# Binder mutations against a DUF4274 domain-containing protein

Target, a DUF4274 domain-containing protein: MSSADFIFLDGYENAEFDIQAFCASLRDRYSGVIIREENDHEKAYRLLWDYQSPEVSVEGALNRKNDVFVINYFDSKNRLQDYAAYILWLREWFPSDQKVLFCDEGYTKIFPLPHDISTKEIEMKLHNEEKK

Starting minibinder: MRRRRRRREEKRRVKRELEVEYAMLMLAFIQYFLRNYPDLNEEEIRRIISYYGKLIKRFFERREEELLREIDREEQ

All structures and binding changes described here are computed predictions, not experimental observations.

## A23R/E61R/E64L

In the starting binder, A23 on the first helix rests against target F6, while E61 and E64 on the second only graze target M1. The mutant is predicted to bind more weakly and is dropped. R23 reaches target A4 and V70 and forms a salt bridge with E105, but binder R16 loses its hydrogen bonds to target G60 and N72. R61 and L64 make no lasting contact. Accommodating the long arginine may disturb the neighboring interface.

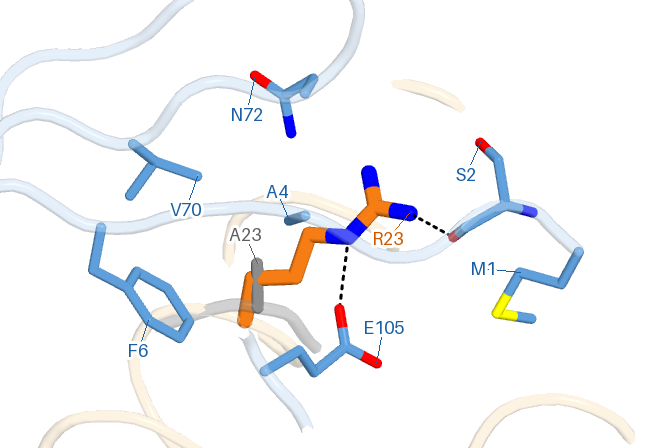
A23R near target F6, V70 and E105, with the old side chain gray, the new one orange and target residues blue. Dashes in these pictures mark polar contacts in a single prediction; only those that persist from model to model count as bonds in the text.

## E19D/I45T/R46D

Binder E19 hydrogen-bonds to target S2, and on the second helix I45 and R46 lie against the target loop at Y107 and T108, respectively. Predicted binding is much weaker, so the start remains the running best. D19 and D46 keep their neighbors, but T45 loses Y107 and binder Y22 lets go of target E105. Reduced hydrophobic cover on this loop is a plausible cause.

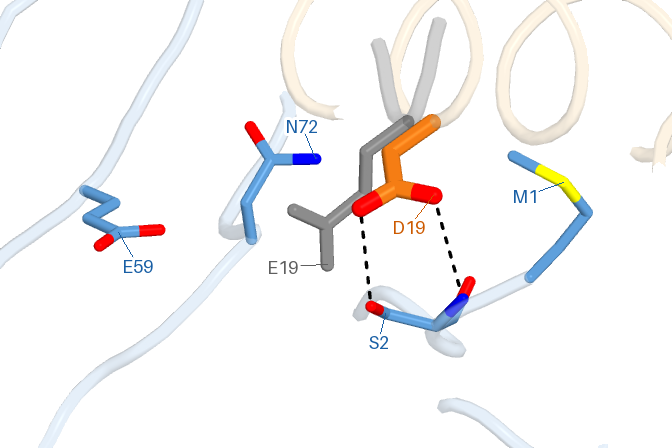
E19D beside target M1, S2, E59 and N72.

## E21K/I30L/K57Q

Binder E21 forms a salt bridge with target K43, I30 sits against target C103, E105 and Y107, and K57 touches target M1. This mutant is predicted to bind far more weakly and is discarded. The binder shifts: L30 meets target F8 instead, Q57 loses M1, and K21 gives up the salt bridge. Even an isomer of isoleucine may fit differently, though the mutations cannot be judged separately.

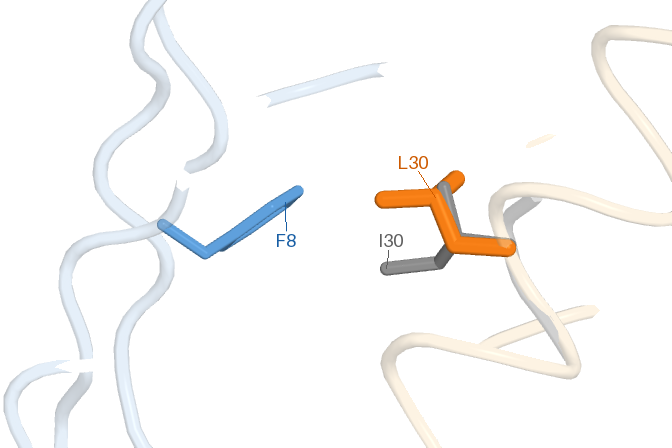
I30L and target F8, with the old binder laid onto the new pose.

## M24L/K57R

Binder M24 fills a patch formed by target A44, Y45, N63 and V70, while K57 leans on target M1. The pair is predicted to bind more tightly and becomes the running best. L24 keeps the patch and adds V68. R57 hydrogen-bonds to the M1 backbone and forms a salt bridge with target E105. Branched leucine may fill the patch better, and arginine can span polar partners; either could supply the gain.

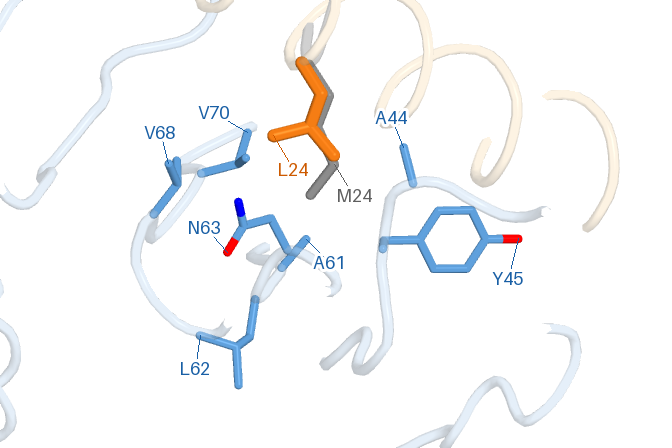
M24L among target A44, Y45, N63, V68 and V70.

## M26R/L34M/L68N

In the new running best, M26 touches target E105, L34 only brushes target Y107 and I110, and L68 has no lasting target contact. Tighter binding is predicted, and all three mutations are carried forward. R26 forms a salt bridge with E105 and a hydrogen bond to its backbone. M34 settles against target F8, Y107 and I110, while N68 stays out of the interface. Charge pairing and methionine's flexible reach are both plausible contributors.

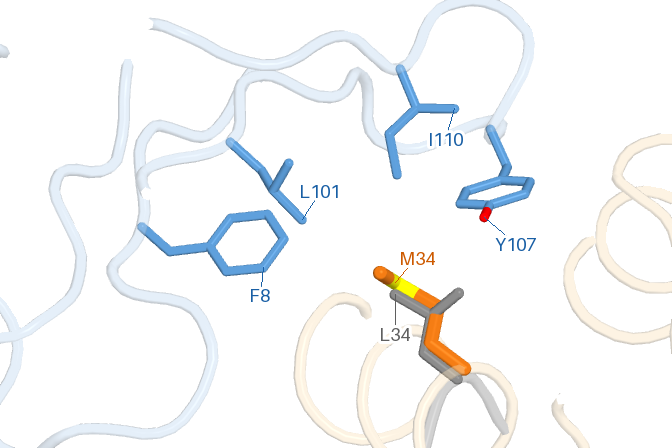
L34M near target F8, L101, Y107 and I110.

## R13L/K15R/E74R

Binder R13 lies against the like-charged target R36; K15 and E74 have no steady partners. Predicted binding is essentially unchanged, and the running best stays. L13 still touches R36, R15 skims target M1 and S2, and R74 remains free. Any relief of repulsion may be offset by the loss of binder E17's salt bridge to R36.

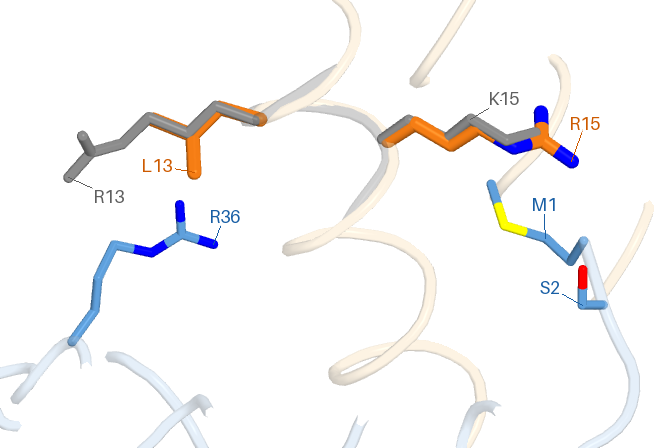
R13L and K15R with target M1, S2 and R36.

## V20Y/Y22L/M34L

Binder V20 nestles among target Y45, L48 and A61. Y22 touches target M1 and hydrogen-bonds to E105, and M34 covers target F8, Y107 and I110. The mutant is predicted to bind much more weakly and is set aside. Y20 spreads to target G60, V70 and N72, while binder R16 loses its hydrogen bonds to W49, G60 and N72. L22 loses contact and L34 nearly does. The large ring probably crowds R16, so its extra contacts may come at a price.

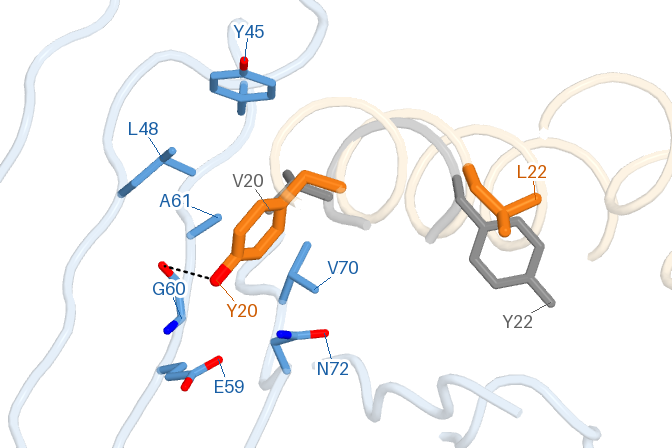
V20Y and Y22L with target Y45, L48, G60, A61 and N72.

## R16L/Y22L/E42M

Binder R16 forms a salt bridge with target D50 and hydrogen-bonds to N72 and the backbones of W49 and G60. Y22 bonds to target E105, and E42 rests on target Y107. A large drop in predicted binding leaves the running best in place. L16 merely touches target E59 and N72, L22 keeps only M1, and M42 stays on Y107. Leucine's side chain cannot donate hydrogen bonds, which likely matters at both 16 and 22.

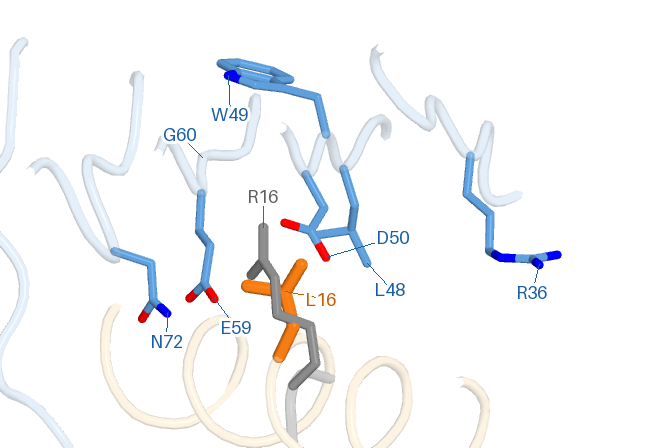
R16L near target W49, D50, E59, G60 and N72.

## E17P/R26H/R46Y

Binder E17 pairs with target R36 and touches Y45, R26 pairs with target E105, and R46 hydrogen-bonds to the target's Y107 backbone. These mutations are predicted to weaken binding greatly and are not kept. P17 touches target Y45 and L48, H26 keeps hydrogen bonds to E105 without the salt bridge, and Y46 moves to target T108. Proline lacks the backbone NH that a helix needs, so strain may compound the lost polar contacts.

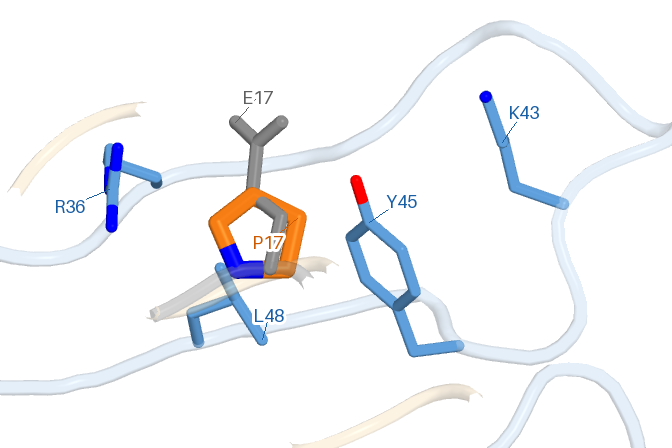
E17P beside target R36, K43, Y45 and L48.

## E17K/E19D

Binder E17 pairs with target R36 but also lies near the like-charged E38; E19 touches target M1 near another acid, E59. The mutant is predicted to bind about as tightly as the running best, which is retained. K17 keeps target Y45, D19 grazes S2 and N72, and binder E21 regains its salt bridge with K43. The R36 pairing seems dispensable. The result also suggests that the loss with E19D/I45T/R46D came mainly from the second helix.

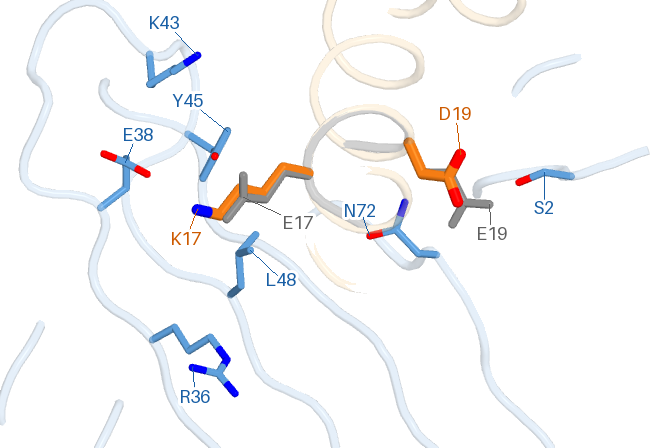
E17K and E19D with target S2, R36, E38, Y45 and N72.

## A23V/I30V/F60M

Binder A23 sits on target F6, I30 spans target C103, E105 and Y107, and F60 has only a glancing contact with target M1. Binding is predicted to be far weaker, and the mutant is dropped. V23 adds target A4, V30 keeps only Y107, and M60 makes no contact. Binder Y22 also loses its hydrogen bond to E105. Valine may be too bulky at 23, too short at 30, or both.

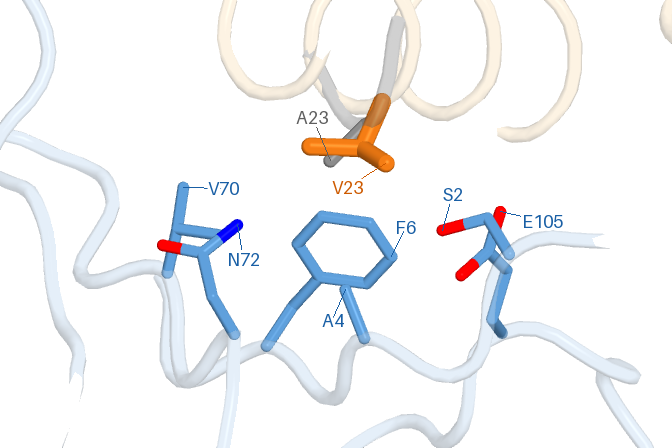
A23V near target A4, F6, V70 and E105.

## E17K/M34R/D39Y

Binder E17 pairs with target R36, M34 lies across target F8, Y107 and I110, and D39 sits in a loop without target contact. The prediction shows little change in binding, so the running best stands. K17 again keeps Y45, and Y39 stays free. R34 gives up F8 but holds Y107 and I110, hydrogen-bonds to Y107 and forms a salt bridge with target D10. Its polar tip may compensate for lost packing.

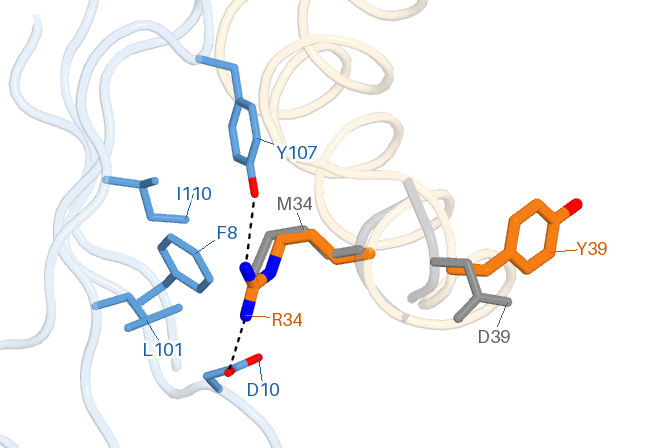
M34R and D39Y with target F8, D10, Y107 and I110.

## E21I/E42Q

Binder E21 touches target A44 and Y45 and hydrogen-bonds to the A44 backbone; E42 rests on target Y107. Predicted binding stays about level, and neither mutation is adopted. I21 keeps only Y45, while Q42 adds target I110 and a hydrogen bond to the T108 backbone. The changes may cancel, or neither acid may matter much.

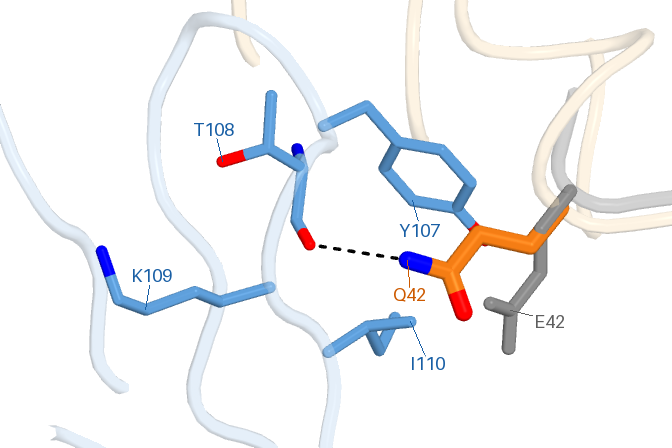
E42Q beside target Y107, T108, K109 and I110.

## R7I/E75L

Binder R7, early in the first helix, and E75, in the tail, have no steady target contact. The mutant is predicted to bind much like the running best and does not replace it. I7 and L75 likewise stay clear of the target, probably leaving their hydrophobic surfaces nothing to cover.

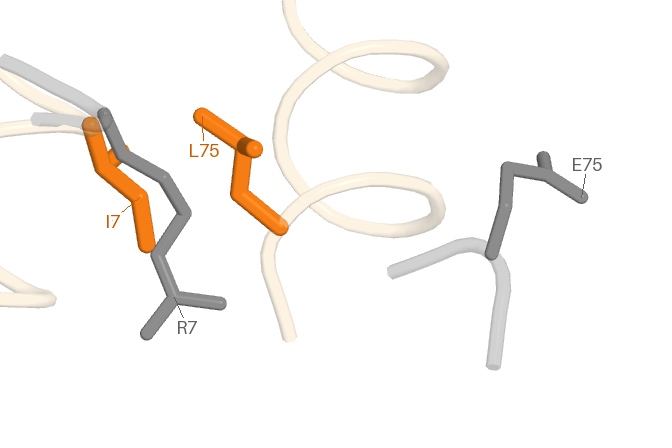
R7I and E75L, with no target residue close enough to be drawn.

## R6Q/K15R

Neither R6 nor K15, both on the binder's first helix, engages the target consistently. No appreciable change in binding is predicted, and the running best is kept. Q6 remains free, R15 brushes target M1 and S2, and binder E19 gains hydrogen bonds to S2. These peripheral contacts appear to add little.

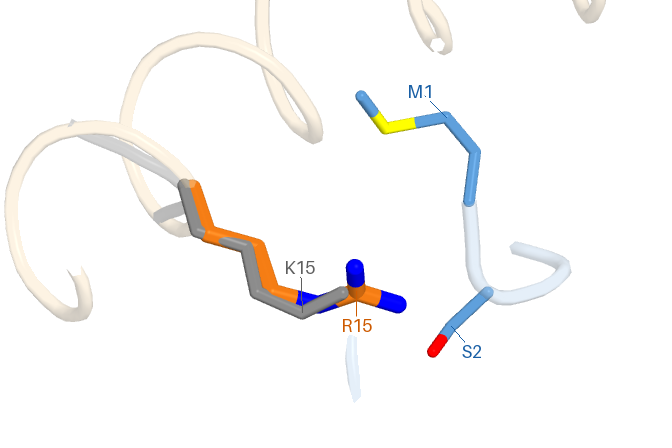
K15R near target M1 and S2.

## E17D/L24P

Binder E17 contacts target R36 and Y45, and L24 fills the target patch of A44, Y45, N63, V68 and V70. This pair is predicted to bind much more weakly and is discarded. The binder shifts position, D17 loses contact, and P24 retains only A44. Since E17K was tolerated, proline is the likelier cause: it vacates the patch and may distort the main binding helix.

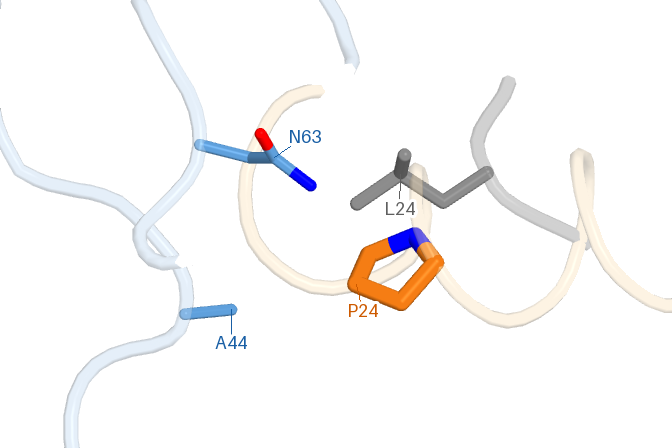
L24P with target A44 and N63, the old binder laid onto the new pose.

## E17L/V20T

Binder E17 pairs with target R36, and V20 sits among target Y45, L48 and A61. Weaker binding is predicted, leaving the running best unchanged. L17 touches Y45 and L48. T20 hydrogen-bonds to target N72 but loses A61, and binder Y22 and R57 lose hydrogen bonds to target E105 and M1, respectively. Threonine resembles valine in shape, but its hydroxyl may suit this nonpolar site poorly.

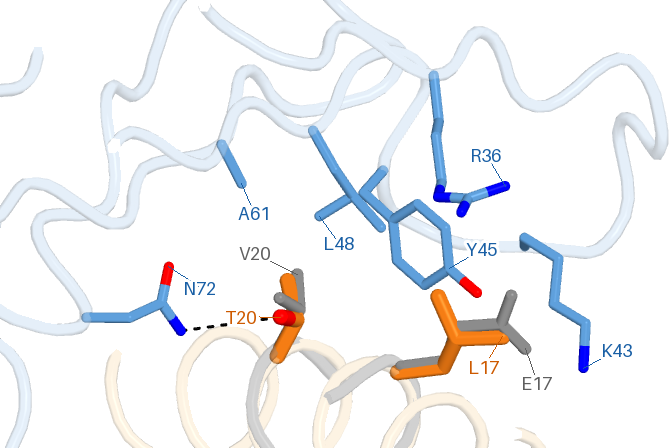
V20T and E17L with target R36, Y45, L48, A61 and N72.

## The final design and what the target favors

The best design overall carries M24L/M26R/L34M/K57R/L68N and is predicted to bind more tightly than the start, with a confidently modelled interface.

Final sequence: MRRRRRRREEKRRVKRELEVEYALLRLAFIQYFMRNYPDLNEEEIRRIISYYGKLIRRFFERREEELNREIDREEQ

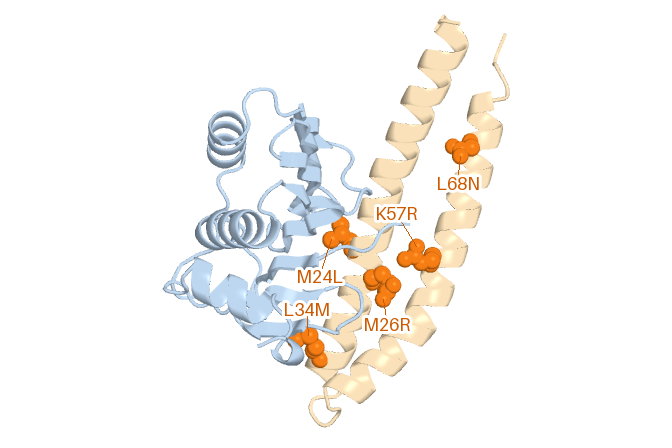
The final complex, with the target pale blue, the binder pale orange and side chains that differ from the start as orange spheres.

Mutations were always made in groups, so individual preferences are inferences. The predictions favor a closely fitted nonpolar face on the binder's first helix: valine at 20 against target Y45, L48 and A61, alanine at 23 over F6, leucine at 24 reaching V68 and V70, and isoleucine at 30 against C103 and Y107. Binder L27 also covers target F6, F8 and V68, but was never varied. Position 34 appears to suit a long side chain, methionine or arginine.

Around this face, the predictions favor hydrogen-bond donors and positive charge. Binder R16 engages target D50 and nearby backbone, while Y22, R26 and R57 converge on target E105. On the second helix, I45 and R46 hold the target's Y107 loop and appear worth keeping.

The changes to avoid, by these predictions, are proline within the first helix, added bulk at 20 or 23, a polar group at 20, reshaping 30, and removing the donors at 16 or 22. Binder positions 13, 17, 19, 21 and 42 tolerate some substitutions, and the tested changes near the binder's ends leave predicted binding about the same.